# Substitutions at a VH/VL interface with a pentapeptide repeat-containing protein

Target, a pentapeptide repeat-containing protein from Paenibacillaceae: MIKVSFMDATLKNVKFINCDLTWASFRNASLQNVDFTSADLSNADFTNAKIKNVDYTRVIYNDKTKWPEGSQRST
Starting antibody Fv, VH and VL: VH: EVQLVESGGGLVQPGGSLRLSCAASGFSINNNEIHWVRQAPGKGLEWVGWILALLGRTDYADSVKGRFTISADTSKNTAYLQMNSLRAEDTAVYYCARAKWYETYWGQGTLVTVSS VL: DIQMTQSPSSLSASVGDRVTITCRASQDISFFLAWYQQKPGKAPKLLIYSADSLASGVPSRFSGSGSGTDFTLTISSLQPEDFATYYCQQHSIGSDTFGQGTKVEIK

## The site and the starting interface

Residues are numbered sequentially along each chain. Nothing here has been tested at the bench: the structures and the effects on binding are all model predictions.

The modelled site is mostly loop, running from target I17 and N18 through T37 and S38 to the stretch N53 to Y61, then on to W67 and the helical residues G70 to R73. It mixes greasy and aromatic surface (I17, V54, Y61, W67) with charge (D55, R58, R73).

In the starting model, VH covers most of the loops. CDR-H2 places L54 and L55 against I17, and R57 hydrogen-bonds to S38. CDR-H3 lays W101 and Y102 along N53 to T57. R58 sits between two acids, VH E33 and VL D96, each forming a salt bridge with it. VL CDR-L1 meets Y61 and W67, and VL D52 pairs with R73.

Each round below is compared with the parent sequence, meaning the best design up to that point.

## Round 1: VH W101Y and VL D52N

Two substitutions are made together. In CDR-H3, W101 lies against target D55, Y56 and T57, and its backbone hydrogen-bonds to D55. In CDR-L2, D52 forms a salt bridge with R73.

The pair is predicted to be neutral, and the parent sequence is unchanged. VH Y101 keeps the backbone hydrogen bond and the contacts with D55 and Y56, but not the one with T57. VL N52 only grazes G70, Q72 and R73. Asparagine has no charge to offer R73, so that salt bridge is probably not decisive here, although a small gain from the other substitution could hide a cost.

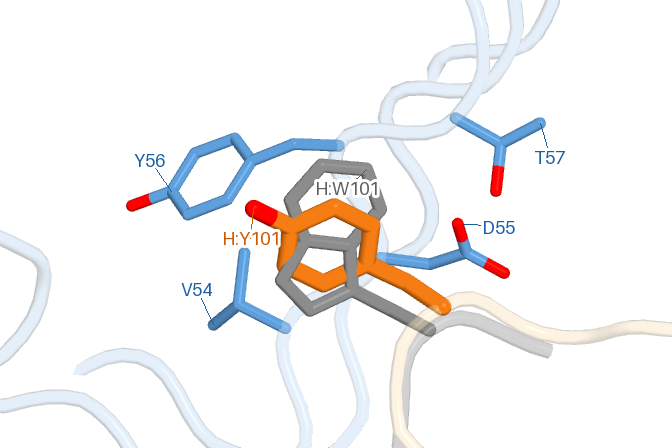
VH W101Y is shown with the old side chain in gray, the new one in orange and target residues V54, D55, Y56 and T57 in blue. Throughout, dashed lines are the polar contacts of just the one model drawn; a bond that most other predictions lack is treated as absent in the text.

## Round 2: VH W101T

The same CDR-H3 position is changed alone, again from the tryptophan that contacts D55, Y56 and T57.

W101T is predicted to be beneficial, by a plain margin, and joins the parent sequence. T101 keeps the backbone hydrogen bond to D55. Its side chain adds another to D55 and reaches the backbone of Y56 and T57. The likely reason is polarity: a small hydroxyl-bearing residue suits this polar stretch, whereas the tyrosine of round 1 showed no such side-chain bonds. VH K100 also now contacts D55 instead of lying near the like-charged K15.

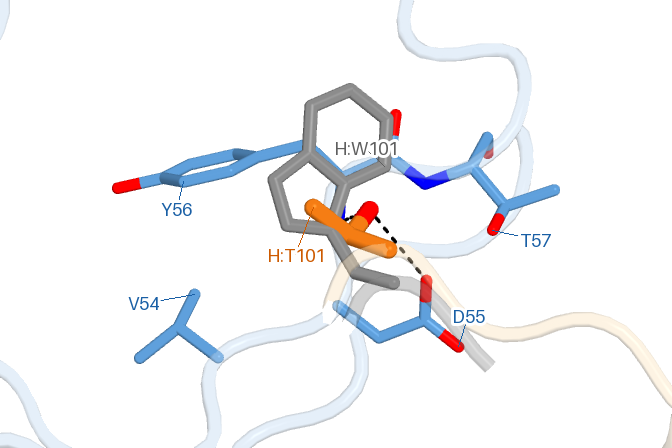
VH W101T is shown beside target residues V54, D55, Y56 and T57.

## Round 3: VL D52H and VL D96Y

Both substitutions replace an acid in VL. In the current model, D52 does no more than graze target Q72, while D96 in CDR-L3 holds its salt bridge with R58.

Together they score about level with the parent sequence, which stands. H52 now rests against E69 and R73, and Y96 lies on R58 without the salt bridge. VL I93 loses its contacts with V59 and I60. New packing may offset the lost charge pairing, but the two effects cannot be separated.

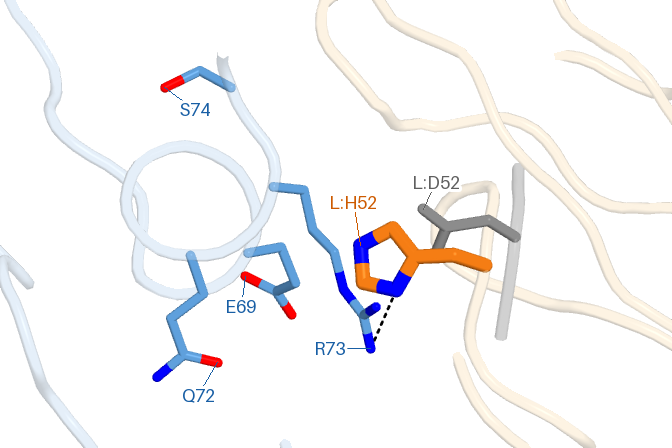
VL D52H is shown beside target residues E69, Q72, R73 and S74.

## Round 4: VL S30R

This single substitution is in CDR-L1, where S30 packs against the ring of target Y61.

S30R is predicted to be strongly deleterious, and the parent sequence is kept. The model finds no reliable placement for the changed complex, so its contacts cannot be read. Arginine is much longer than serine and carries a charge, which probably fits poorly in a spot filled by a small, neutral residue.

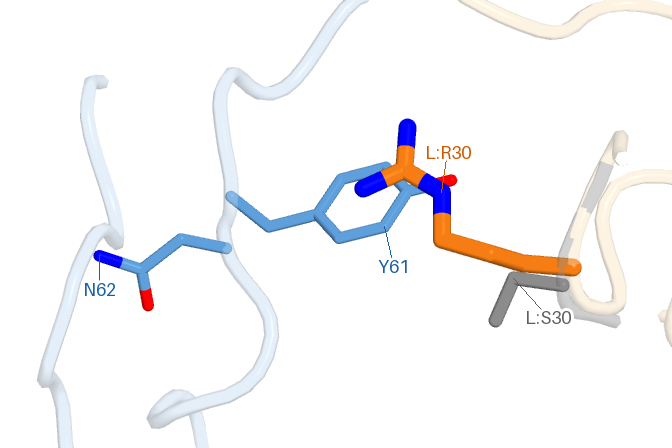
VL S30R is laid onto the earlier design's pose, beside target residues Y61 and N62.

## Round 5: VH Y102R and VL S92T

In CDR-H3, Y102 packs along target N53, V54 and D55. In CDR-L3, S92 makes only marginal contact with R58.

The pair ranks far below the parent sequence and is not carried forward. Neither new residue is placed with confidence. Y102R is the more drastic change, giving up an aromatic ring for a flexible charged chain, so it is the likelier source of the loss. This round alone cannot prove that.

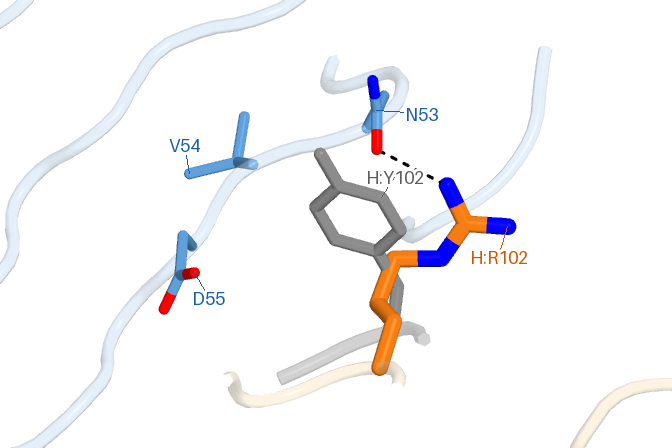
VH Y102R is shown beside target residues N53, V54 and D55.

## Round 6: VH L55M and VL S53G

VH L55 sits in CDR-H2 against target I17 and N18. VL S53, in CDR-L2, lightly touches Q72.

This combination is predicted to diminish binding, and the parent sequence remains. M55 keeps N18 but loses I17, and G53 makes no lasting contact. VL I93 also moves off V59 and I60. The lost greasy contact with I17 may contribute, though the blame cannot be assigned to either substitution.

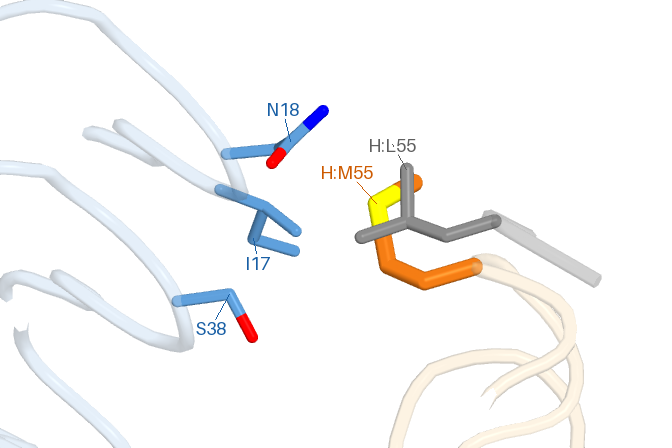
VH L55M is shown beside target residues I17, N18 and S38.

## Round 7: VH L52Y and VL G94S

VH L52, in CDR-H2, skims target T37 and S38. VL G94, in CDR-L3, hydrogen-bonds to R58 through its backbone.

The pair scores plainly above the parent sequence, and both substitutions are carried forward. Y52 now packs on I17 and T37. S94 keeps the backbone hydrogen bond to R58, and neighboring I93 gains one of its own while leaving V59 and I60. The larger aromatic side chain at VH 52 probably helps by covering more of the target, but G94S may share the credit.

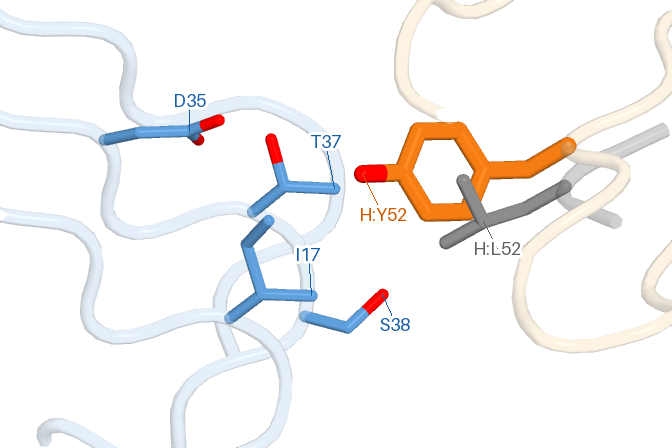
VH L52Y is shown beside target residues I17, D35, T37 and S38.

## Round 8: VH T101F and VH Y102G

Two adjacent CDR-H3 residues change. T101 hydrogen-bonds to target D55 through both backbone and side chain, and its side chain also reaches the backbone of Y56. Y102 packs on N53, V54 and D55.

The double substitution is predicted to be severely deleterious, so the parent sequence holds. No trustworthy pose emerges. Phenylalanine cannot replace threonine's side-chain hydrogen bonds and glycine has no side chain to pack, so either loss, or both, could be responsible.

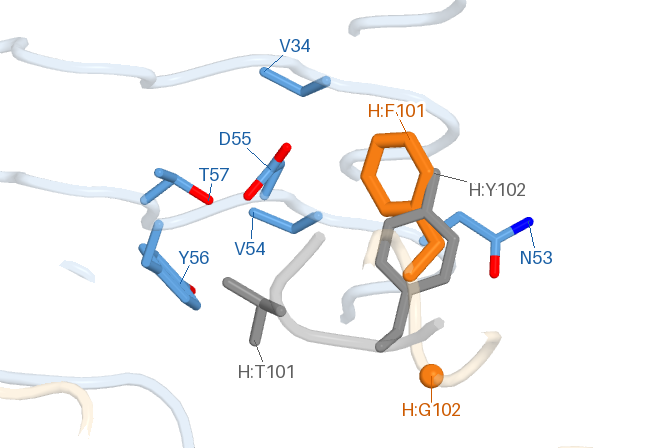
VH T101F and Y102G are laid onto the earlier design's pose, beside target residues V34, N53, V54, D55, Y56 and T57.

## Round 9: VH R57T and VH Y102N

In CDR-H2, R57 hydrogen-bonds to target N18 and S38. In CDR-H3, Y102 has the same packing on N53, V54 and D55 as before.

Binding is predicted to fall sharply, and neither substitution is kept. The model cannot position the new side chains dependably. Threonine is shorter than arginine and asparagine lacks tyrosine's ring, so reach and packing are probably both reduced. Their shares remain unknown.

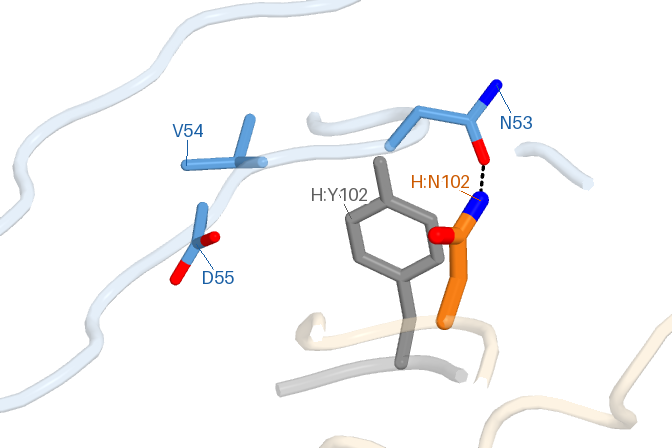
VH Y102N is shown beside target residues N53, V54 and D55.

## Round 10: VH Y102G

Here Y102 changes alone, leaving its partners N53, V54 and D55 facing a glycine.

Y102G ranks far lower than the parent sequence, which continues unchanged. The modelled complex is again too uncertain to read. With no other substitution present, the loss belongs to this position: removing the side chain probably strips away packing that the interface depends on.

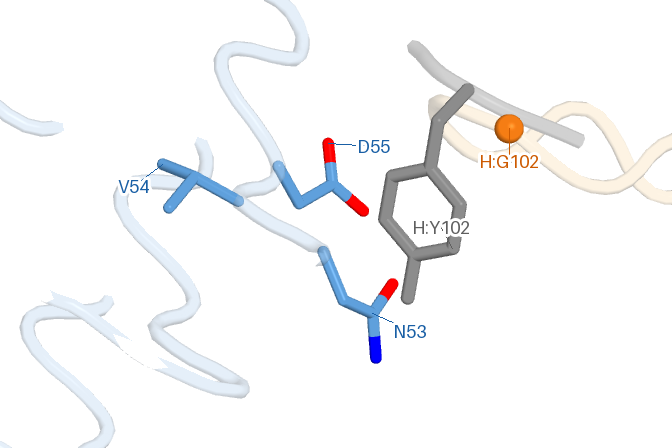
VH Y102G is shown beside target residues N53, V54 and D55.

## Round 11: VH E33Q and VL D96S

Both substitutions face target R58. In CDR-H1, E33 packs on T57 and R58 and forms a salt bridge with R58. In CDR-L3, D96 forms a second.

The pair is predicted to be highly deleterious, and the parent sequence stays. Neither replacement has a dependable pose. Glutamine and serine are uncharged, so R58 probably loses both of its opposite charges at once. Which acid matters more is not resolved.

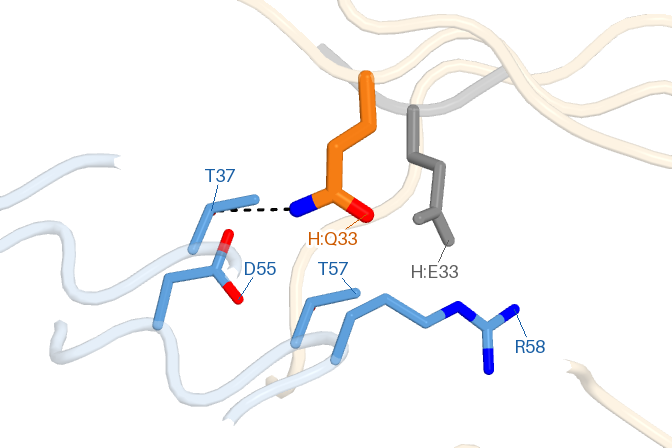
VH E33Q is shown beside target residues T37, D55, T57 and R58.

## Round 12: VH A99P and VL L54M

VH A99, in CDR-H3, just brushes target T57. VL L54, in CDR-L2, has no lasting contact with the target.

The combination scores below the parent sequence and is dropped. Neither new residue settles against the target, while VH K100 gains a salt bridge with D55. The contacts therefore do not explain the drop. Proline stiffens a backbone, which may disturb CDR-H3, but that is only a possibility.

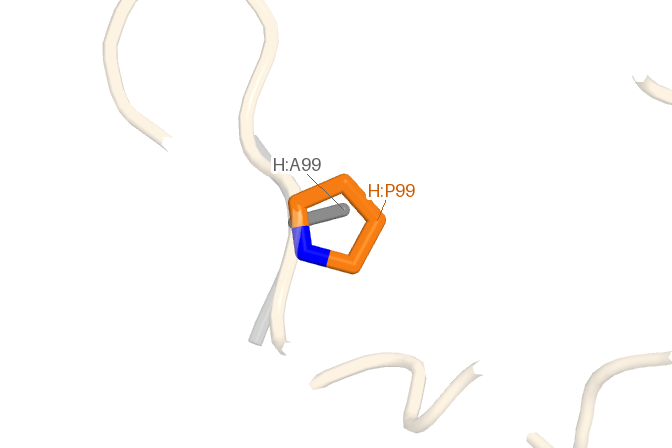
VH A99P is shown, with no target residue close enough to be drawn.

## Round 13: VH T101I and VH Y102K

The neighboring CDR-H3 residues change together once more, T101 from its hydrogen bonds with D55 and Y56, and Y102 from its packing on N53, V54 and D55.

A large predicted loss follows, and the parent sequence is retained. The pose cannot be trusted. Isoleucine resembles threonine in bulk but has no hydroxyl, and lysine has no aromatic ring. Both differences probably matter, though the round does not separate them.

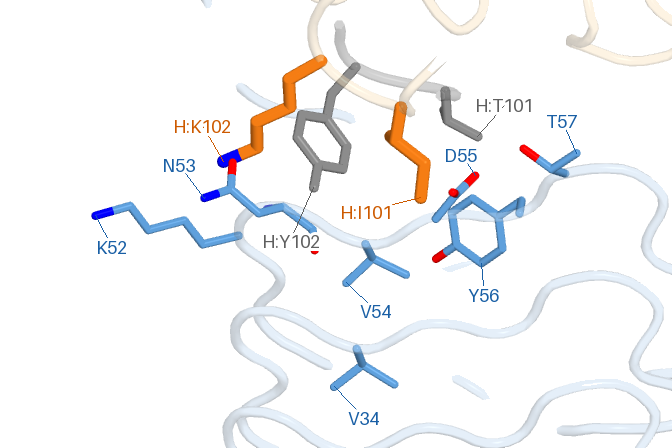
VH T101I and Y102K are laid onto the earlier design's pose, beside target residues V34, K52, N53, V54, D55, Y56 and T57.

## Round 14: VH L54P

This is a lone substitution in CDR-H2, where L54 packs on target I17.

L54P is predicted to diminish binding greatly, and the parent sequence is preserved. P54 has no steady contact with the target. The losses spread: VH E33 no longer packs on T57 and R58, and VH Y52 leaves T37. Proline is both less bulky than leucine and more rigid, so it probably costs greasy contact and disturbs the loop.

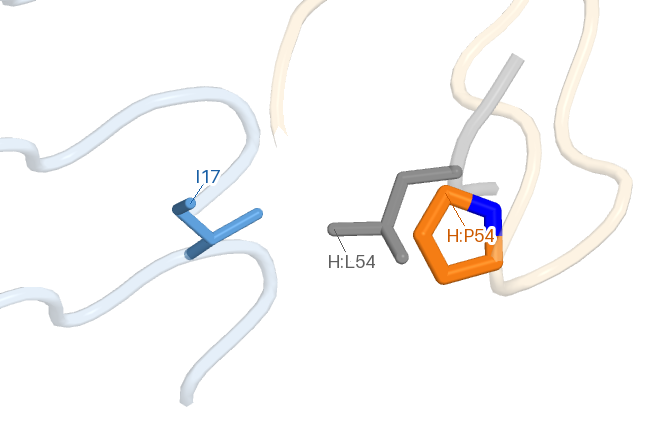
VH L54P is shown beside target residue I17.

## Round 15: VL S30N and VL H91R

VL S30, in CDR-L1, packs on target Y61. VL H91, in CDR-L3, has slight contact with R58.

The pair is predicted to boost binding plainly, and both substitutions enter the parent sequence. N30 still packs on Y61, R91 makes only light contact with T57 and R58, and VH E33 gives up its packing on T57. These small shifts do not account for the gain. N30 is at least small and uncharged, unlike the arginine of round 4.

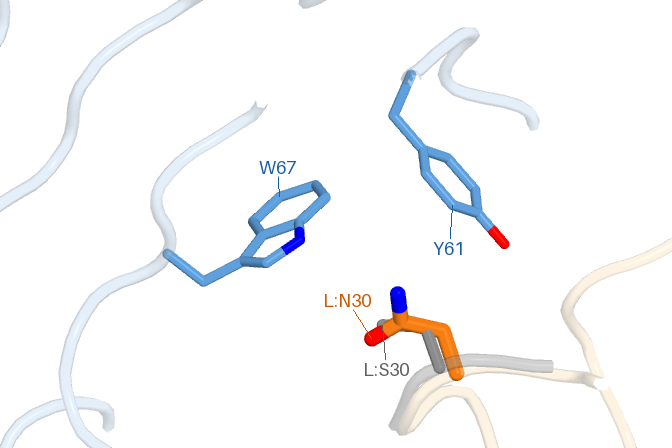
VL S30N is shown beside target residues Y61 and W67.

## Round 16: VH K100R and VL D96Y

VH K100, in CDR-H3, packs on target D55. VL D96 again supplies its salt bridge to R58.

Together they rank far beneath the parent sequence and are not adopted. R100 still packs on D55, but Y96 only skims T57 and R58, and VL I93 loses its backbone hydrogen bond to R58. Lost charge pairing at R58 probably contributes. Yet D96Y was neutral alongside D52H in round 3, so it is not a full explanation.

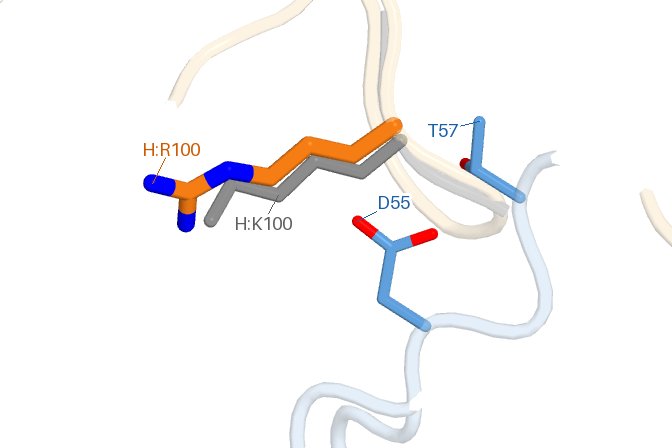
VH K100R is shown beside target residues D55 and T57.

## The best design

The best design overall is the parent sequence set in round 15. It carries VH L52Y and W101T with VL S30N, H91R and G94S, and is predicted to bind far better than the start. Confidence in its modelled interface is moderate.

Final antibody Fv, VH and VL: VH: EVQLVESGGGLVQPGGSLRLSCAASGFSINNNEIHWVRQAPGKGLEWVGWIYALLGRTDYADSVKGRFTISADTSKNTAYLQMNSLRAEDTAVYYCARAKTYETYWGQGTLVTVSS VL: DIQMTQSPSSLSASVGDRVTITCRASQDINFFLAWYQQKPGKAPKLLIYSADSLASGVPSRFSGSGSGTDFTLTISSLQPEDFATYYCQQRSISSDTFGQGTKVEIK

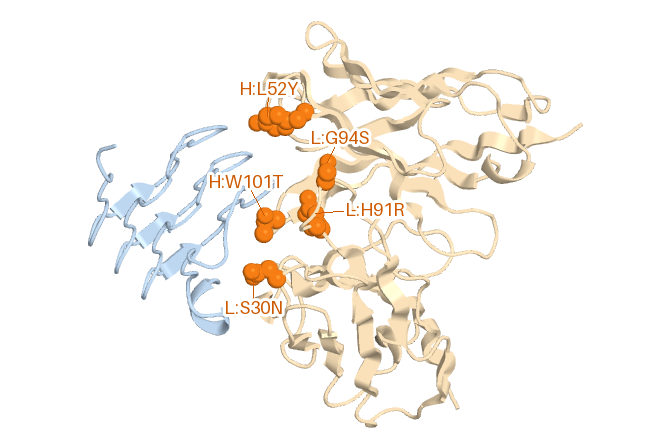
The whole final complex is shown with the target in pale blue, the binder in pale orange and the side chains that differ from the start as orange spheres.

## What this target wants from a binder

The predictions favor a CDR-H3 that pairs a small hydroxyl-bearing residue with an aromatic one. At VH 101, threonine hydrogen-bonds around D55 and Y56. Tyrosine was no better than tryptophan there, and phenylalanine and isoleucine appeared only in failing pairs. At VH 102, tyrosine should stay against N53, V54 and D55: glycine fails alone, and arginine, asparagine and lysine fail in combination.

CDR-H2 is predicted to need greasy contact with I17. Leucine at VH 54 is well supported, and proline there is best avoided. Tyrosine at VH 52 looks favorable and leucine at VH 55 looks worth keeping, but both readings come from paired substitutions. So does the case for arginine at VH 57, which reaches N18 and S38.

R58 calls for negative charge. Keeping VH E33 and VL D96 is the cautious choice, since losing both went badly, though D96Y was tolerated once. Opposite R73, VL 52 seems more forgiving, as asparagine and histidine were each neutral in pairs.

Beside Y61, the predictions favor a small, uncharged residue at VL 30 and speak clearly against arginine. VL H91R and G94S belong to the best design, but their separate contributions remain unknown.